Editing a nanobody against a DUF5655 protein

The target is a DUF5655 domain-containing protein from Hyphomicrobiales, possibly a single domain of it: MLKPWKDIAAFYRDLVSGGTQLQGMMHLVEQIDVSRYATGIFGETSMHDLCVMQTAGAFPLGPYLRISPRFDGTVEFRYVDTHVTTRQWHRVVKDEDVFARLVGFFDQLHWFASEHSKS

The starting nanobody, numbered sequentially along its chain: QVQLVESGGGSAQPGGSLRLSCAVSGSTFRIIEAGWFRQAPGKQRELVARINIQYGLTNYADSVKGRFTISRDNGWNTVYLQSNSLKPEDSAVYYCNVDAVNKETFRAYDYWGQGTQVTVSS

In silico complex, binder last:
Amino acid sequence: MLKPWKDIAAFYRDLVSGGTQLQGMMHLVEQIDVSRYATGIFGETSMHDLCVMQTAGAFPLGPYLRISPRFDGTVEFRYVDTHVTTRQWHRVVKDEDVFARLVGFFDQLHWFASEHSKS
Amino acid sequence: QVQLVESGGGSAQPGGSLRLSCAVSGSTFRIIEAGWFRQAPGKQRELVARINIQYGLTNYADSVKGRFTISRDNGWNTVYLQSNSLKPEDSAVYYCNVDAVNKETFRAYDYWGQGTQVTVSS
Repeated sequence: MLKPWKDIAAFYRDLVSGGTQLQGMMHLVEQIDVSRYATGIFGETSMHDLCVMQTAGAFPLGPYLRISPRFDGTVEFRYVDTHVTTRQWHRVVKDEDVFARLVGFFDQLHWFASEHSKS
Repeated sequence: QVQLVESGGGSAQPGGSLRLSCAVSGSTFRIIEAGWFRQAPGKQRELVARINIQYGLTNYADSVKGRFTISRDNGWNTVYLQSNSLKPEDSAVYYCNVDAVNKETFRAYDYWGQGTQVTVSS
């Protein structure tokens, strides 16, 4: 079942309101929701992680990006693809702008690459 | 489908140890992530420890770092939480959580166990 990005934001907002330190994830989802990318990607949550994918059925086998907040304030990005395990990678990121890093990974993965327009 | 059964809870003295186990069973599945959460009365359920399968990366809440160790067997049949130097504030219901995939379906599964009580006396 697909969740709108607003519902995923509410999930993190509820955890933050209860005292869990997930403000970064809440803000990330809010940024996704208002971005031009929102209609081209799908989200799932697992534990405190956000899983972002181009294909609605990609979670949990892959391919998708898994975004994991860590207790030290860093964020781990994992490219998960259980069908082709040699393509998988991870990055631990200390940058304040997690959304910009996500968009950079979109570029590296060619997720929003231009379609050829020909007549 | 994947099923989780926690065990190893019970009572301990301050400074004592308990080893929590989470038996994972089901048909064909692949685990991506495993973790332990805990919930004390009147508090929100909190993540205590987690481990990812691909890179073996562990992550611990500050309140348990150095005292608790998450691990798993080679087949991911059991996930463990070795809980040493227990304190009264560690008293809670502990829940195993796994993010697992049935290789025959497209469904995402975030599975929870029923919980096991840990009580550390003062």

All structures and outcomes here are computed rather than measured, with each edit's effect inferred from a model of the complex.

What happens with N52Q in the binder's CDR2 and A108M in CDR3? Prediction: the modelled interaction gets weaker. Asn52 rests against target Arg78, while Ala108 only grazes target Phe59 and Pro60. The longer side chains may crowd these spots, but the model cannot place the variant reliably.

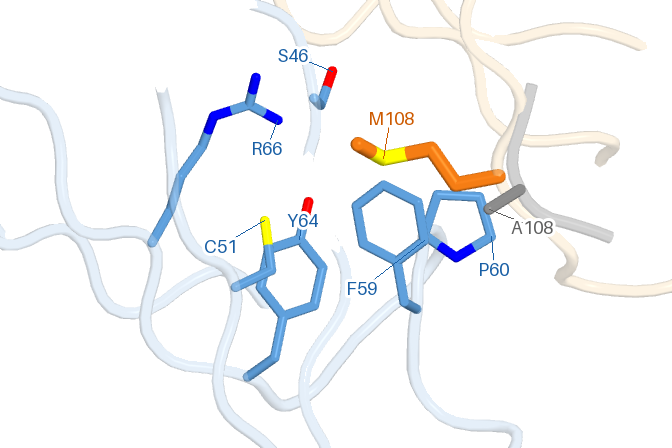
A108M laid onto the earlier pose near target Phe59 and Pro60, with the old side chain gray, the new one orange and target residues blue. Throughout, dashed lines are the polar contacts of just the one model drawn; the discussion ignores those that don't recur across predictions.

How do R50K and Y55E in CDR2 fare with A108W? Prediction: this variant is less likely to bind, by the model. Arg50 forms a salt bridge with target Asp49, and Tyr55 lies against target Arg78 and His90. Losing that ring could matter, though no dependable pose emerges to check.

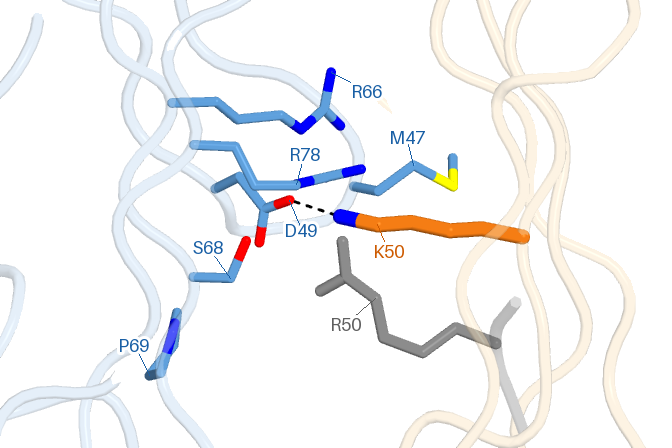
R50K near target Asp49, Arg66 and Arg78.

What about R30K in CDR1 with N52E? Prediction: the pair is expected to reduce affinity. Arg30 hardly reaches target Thr82. Glu52 might seem a natural partner for target Arg78, but target Glu76 is also nearby and could repel it. The variant's placement is uncertain.

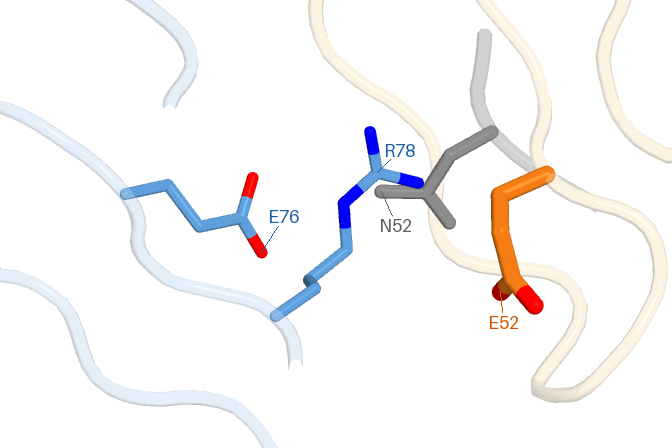
N52E beside target Glu76 and Arg78.

What follows from G35V in CDR1 and A100L in CDR3? Prediction: modelled binding weakens. Gly35 and Ala100 just brush target Met47 and Pro60, respectively. There may be no room for branched side chains, although the model offers no trustworthy pose.

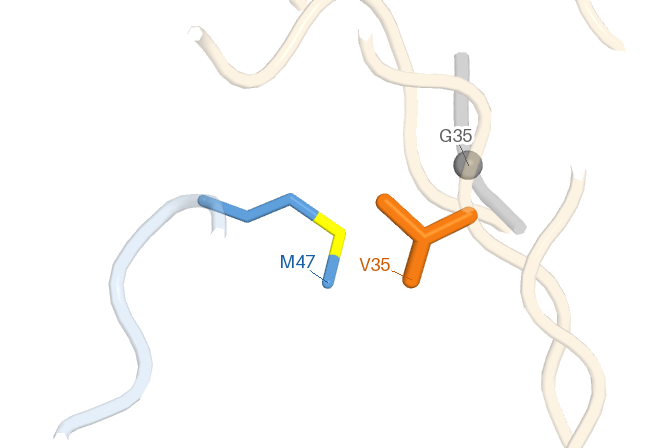
G35V beside target Met47.

How does the binder respond to R30G with R107N in CDR3? Prediction: the modelled interaction gets stronger. Gly30 loses the arginine's faint touch on target Thr82, and position 107 still skims target Pro60. The contacts explain little, though shedding positive charge may suit this arginine-bearing surface. This variant becomes the parent sequence, the base for further edits.

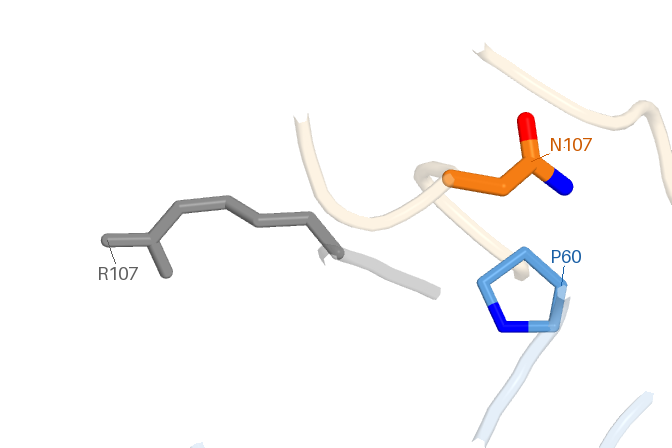
R107N near target Pro60, with the old binder laid onto the new pose.

What do E33M in CDR1 and V98I in CDR3 do? Prediction: binding becomes far less likely, by the model. Glu33 sits near the like-charged target Asp49 but forms a salt bridge with target Arg78, which methionine cannot do. Val98 scarcely meets target Met47. The bridge is a plausible loss, but the pose is unresolved and neither edit is isolated.

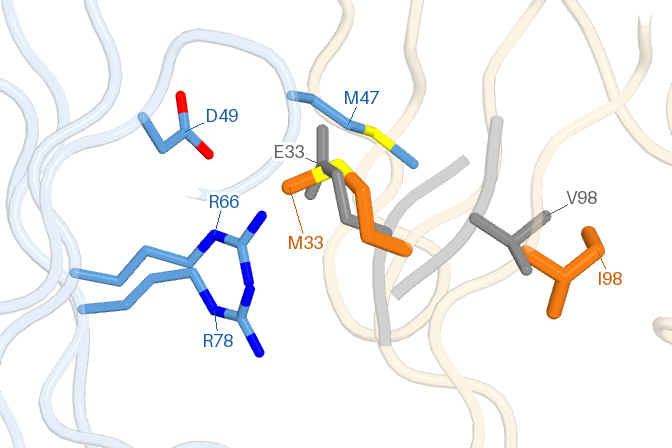
E33M and V98I with target Met47, Asp49, Arg66 and Arg78.

And V98T with Y109I, both in CDR3? Prediction: they are expected to enhance affinity greatly. Neither new residue holds a steady target contact, and binder Val101 loses its packing on target Leu61, so the contacts do not explain the gain. Both edits enter the parent sequence.

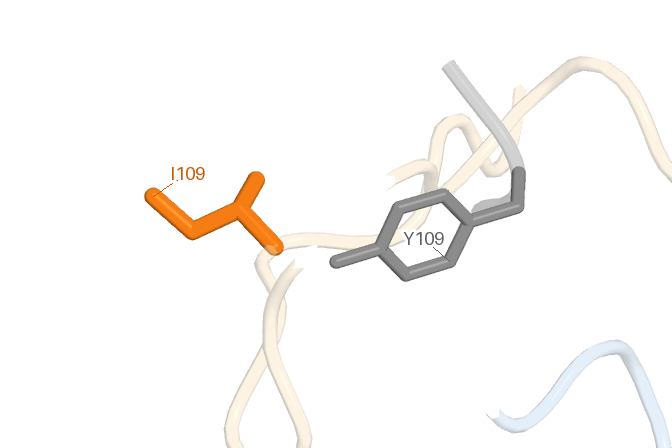
Y109I, with the old binder laid onto the new pose and no target residue close enough to draw.

What comes of F29L, Y55W and F106Y, one in each CDR? Prediction: the modelled interaction weakens. Trp55 keeps the tyrosine's partners and adds target Gln88 and Trp89, while Tyr106 reaches target Met1. However, Leu29 loses a light touch on target Leu61, and binder Asn52 loses a hydrogen bond to target Arg78. The bigger ring may disturb its neighbour.

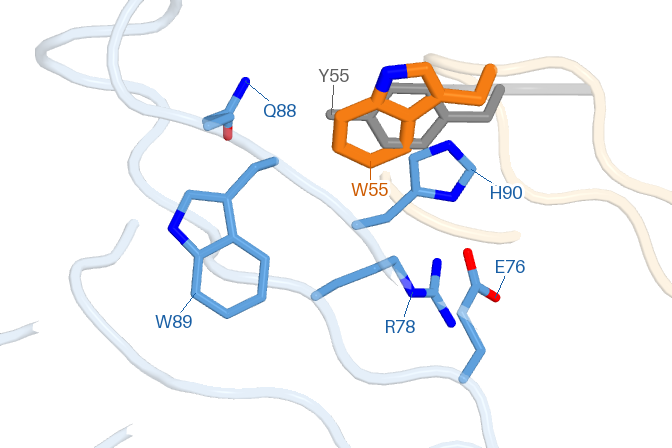
Y55W among target Arg78, Gln88, Trp89 and His90.

What is the effect of N97M and N102G in CDR3? Prediction: the variant is more likely to bind, by the model. Met97 lies against target Met47, as asparagine did, perhaps as a better nonpolar match. Position 102 stays clear of the target, but glycine may let the loop settle: binder Val101 regains target Leu61, and Ile109 meets target Phe59. The parent sequence takes both edits.

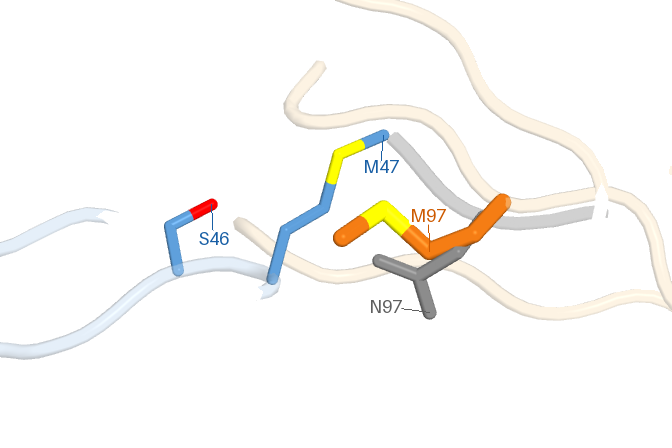
N97M beside target Ser46 and Met47.

How do N52L and L57Q in CDR2 fare with F106V? Prediction: a large drop in affinity is expected. Leucine cannot reproduce Asn52's hydrogen bond to target Glu76, and glutamine puts a polar group where Leu57 leans on target His90. Phe106 makes only glancing contacts. Without a reliable pose, the cause stays open.

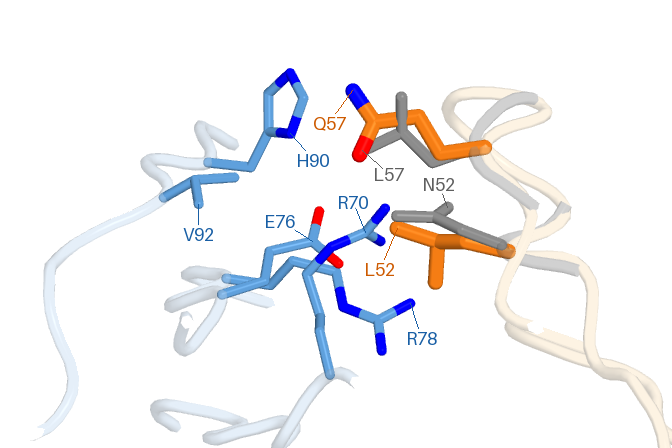
L57Q and N52L laid onto the earlier pose near target Glu76, Arg78 and His90.

What happens with R50N, M97A and I109T? Prediction: modelled binding strengthens. Asn50 gives up the salt bridge to target Asp49, but also removes a positive charge from beside target Arg66 and Arg78, possibly a favorable trade. Ala97 still contacts target Met47, while Thr109 lets go of target Phe59 and Pro60. Elsewhere, binder Leu57 settles against target Arg70 and Glu76, and Asp110 against target Met47. All three edits join the parent sequence.

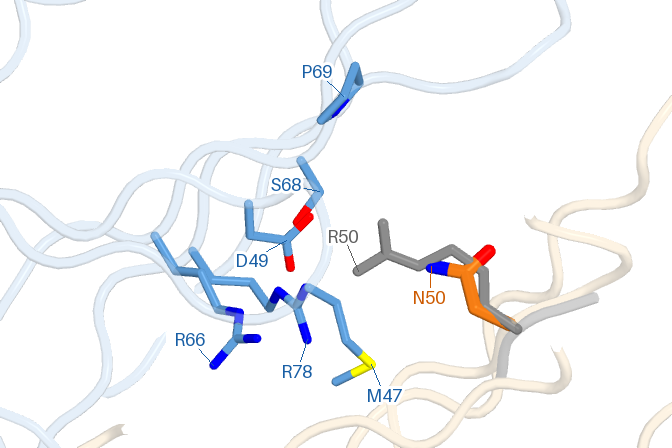
R50N near target Asp49, Arg66 and Arg78.

What about T98I and D110A in CDR3? Prediction: the model rates binding as less likely. Position 98 remains at the fringe of target Met47. Ala110 keeps its packing on that methionine but loses the aspartate's hydrogen bonds to the methionine's backbone and to target Ser46. Binder Asp99 picks up the serine, apparently without making up the difference.

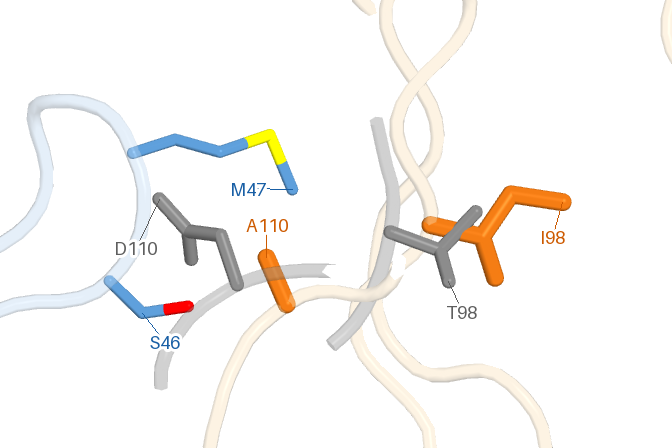
D110A and T98I beside target Ser46 and Met47.

What do Y55R and T98S bring? Prediction: the modelled interaction gets much weaker. Arg55 forms a salt bridge with target Glu76 and keeps His90, but loses the tyrosine's packing on target Arg78. Binder Leu57 also leaves Glu76, while Ser98 stays peripheral. An aromatic face may suit Arg78 better than another positive charge does.

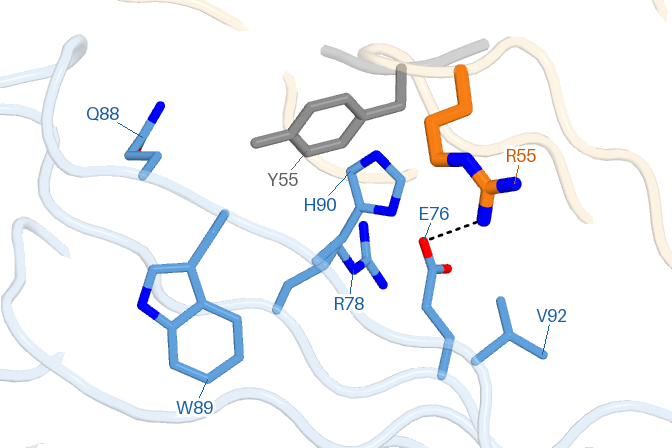
Y55R among target Glu76, Arg78 and His90.

How does the binder take F29W with Y55S? Prediction: affinity is expected to fall sharply. Trp29 loses the phenylalanine's packing on target Leu61. Ser55 hydrogen-bonds to target Glu76 and still touches His90, but no longer covers Arg78, to which binder Asn52 gains a hydrogen bond. The new polar contacts seem a poor exchange for the lost packing.

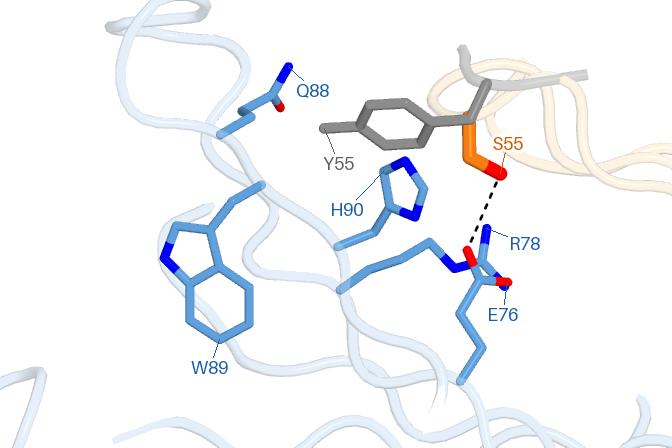
Y55S among target Glu76, Arg78 and His90.

What results from Y55P and N59D in CDR2? Prediction: this variant is less likely to bind, by the model. Asp59 keeps the asparagine's contacts with target Arg70 and Phe71 and adds a salt bridge to Arg70. Pro55 retains target His90 but not Arg78, and binder Leu57 slips off target Arg70 and Glu76. Proline may reshape the loop, masking any benefit from Asp59.

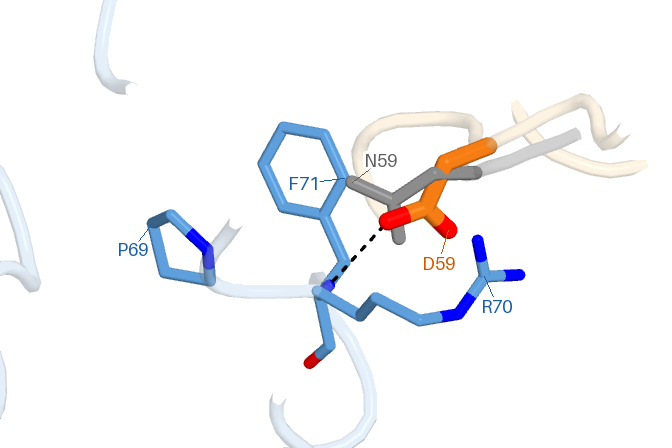
N59D beside target Pro69, Arg70 and Phe71.

The best design overall is the variant made with R50N, M97A and I109T. It has a confidently modelled interface and is predicted to bind far better than the start, from which it differs by R30G, R50N, N97A, V98T, N102G, R107N and Y109T.

Its sequence is: QVQLVESGGGSAQPGGSLRLSCAVSGSTFGIIEAGWFRQAPGKQRELVANINIQYGLTNYADSVKGRFTISRDNGWNTVYLQSNSLKPEDSAVYYCATDAVGKETFNATDYWGQGTQVTVSS

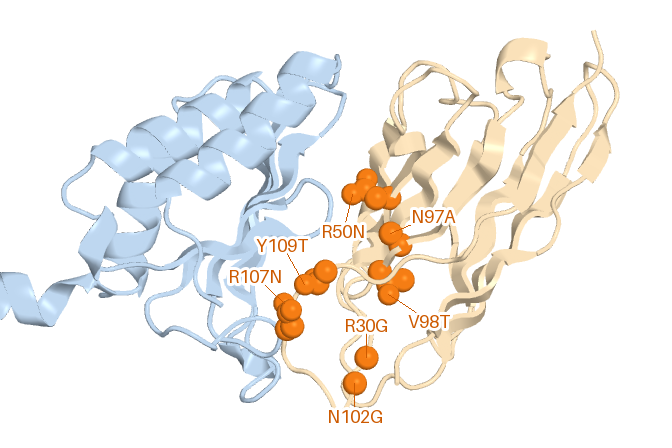
The final complex, with the target pale blue, the binder pale orange and side chains that differ from the start as orange spheres.

For this target, the predictions favor acidic binder residues at its exposed arginines, Glu33 at Arg78 and Asp99 at Arg66, with a neutral residue at nearby binder position 50. They favor compact, polar Asn52 and aromatic Tyr55 around target Glu76, Arg78 and His90, and Asp110 for hydrogen bonds to target Ser46 and the Met47 backbone.

Nonpolar contacts complete the modelled interface. Binder Phe37 and Ala97 meet target Met47, Leu47 and Ala61 meet target Phe71, and Phe29, Val101, Phe106 and Ala108 cover target Phe59 to Leu61. Binder Gln44, Gln54 and Asn59 add hydrogen bonds, though only position 59 of these was varied.

The predictions argue against replacing binder Tyr55, lengthening Asn52, removing the charge at 33 or 110, or adding bulk at 35, 100 or 108. Because every variant combines edits, these preferences are inferences, and an added contact alone does not promise stronger predicted binding.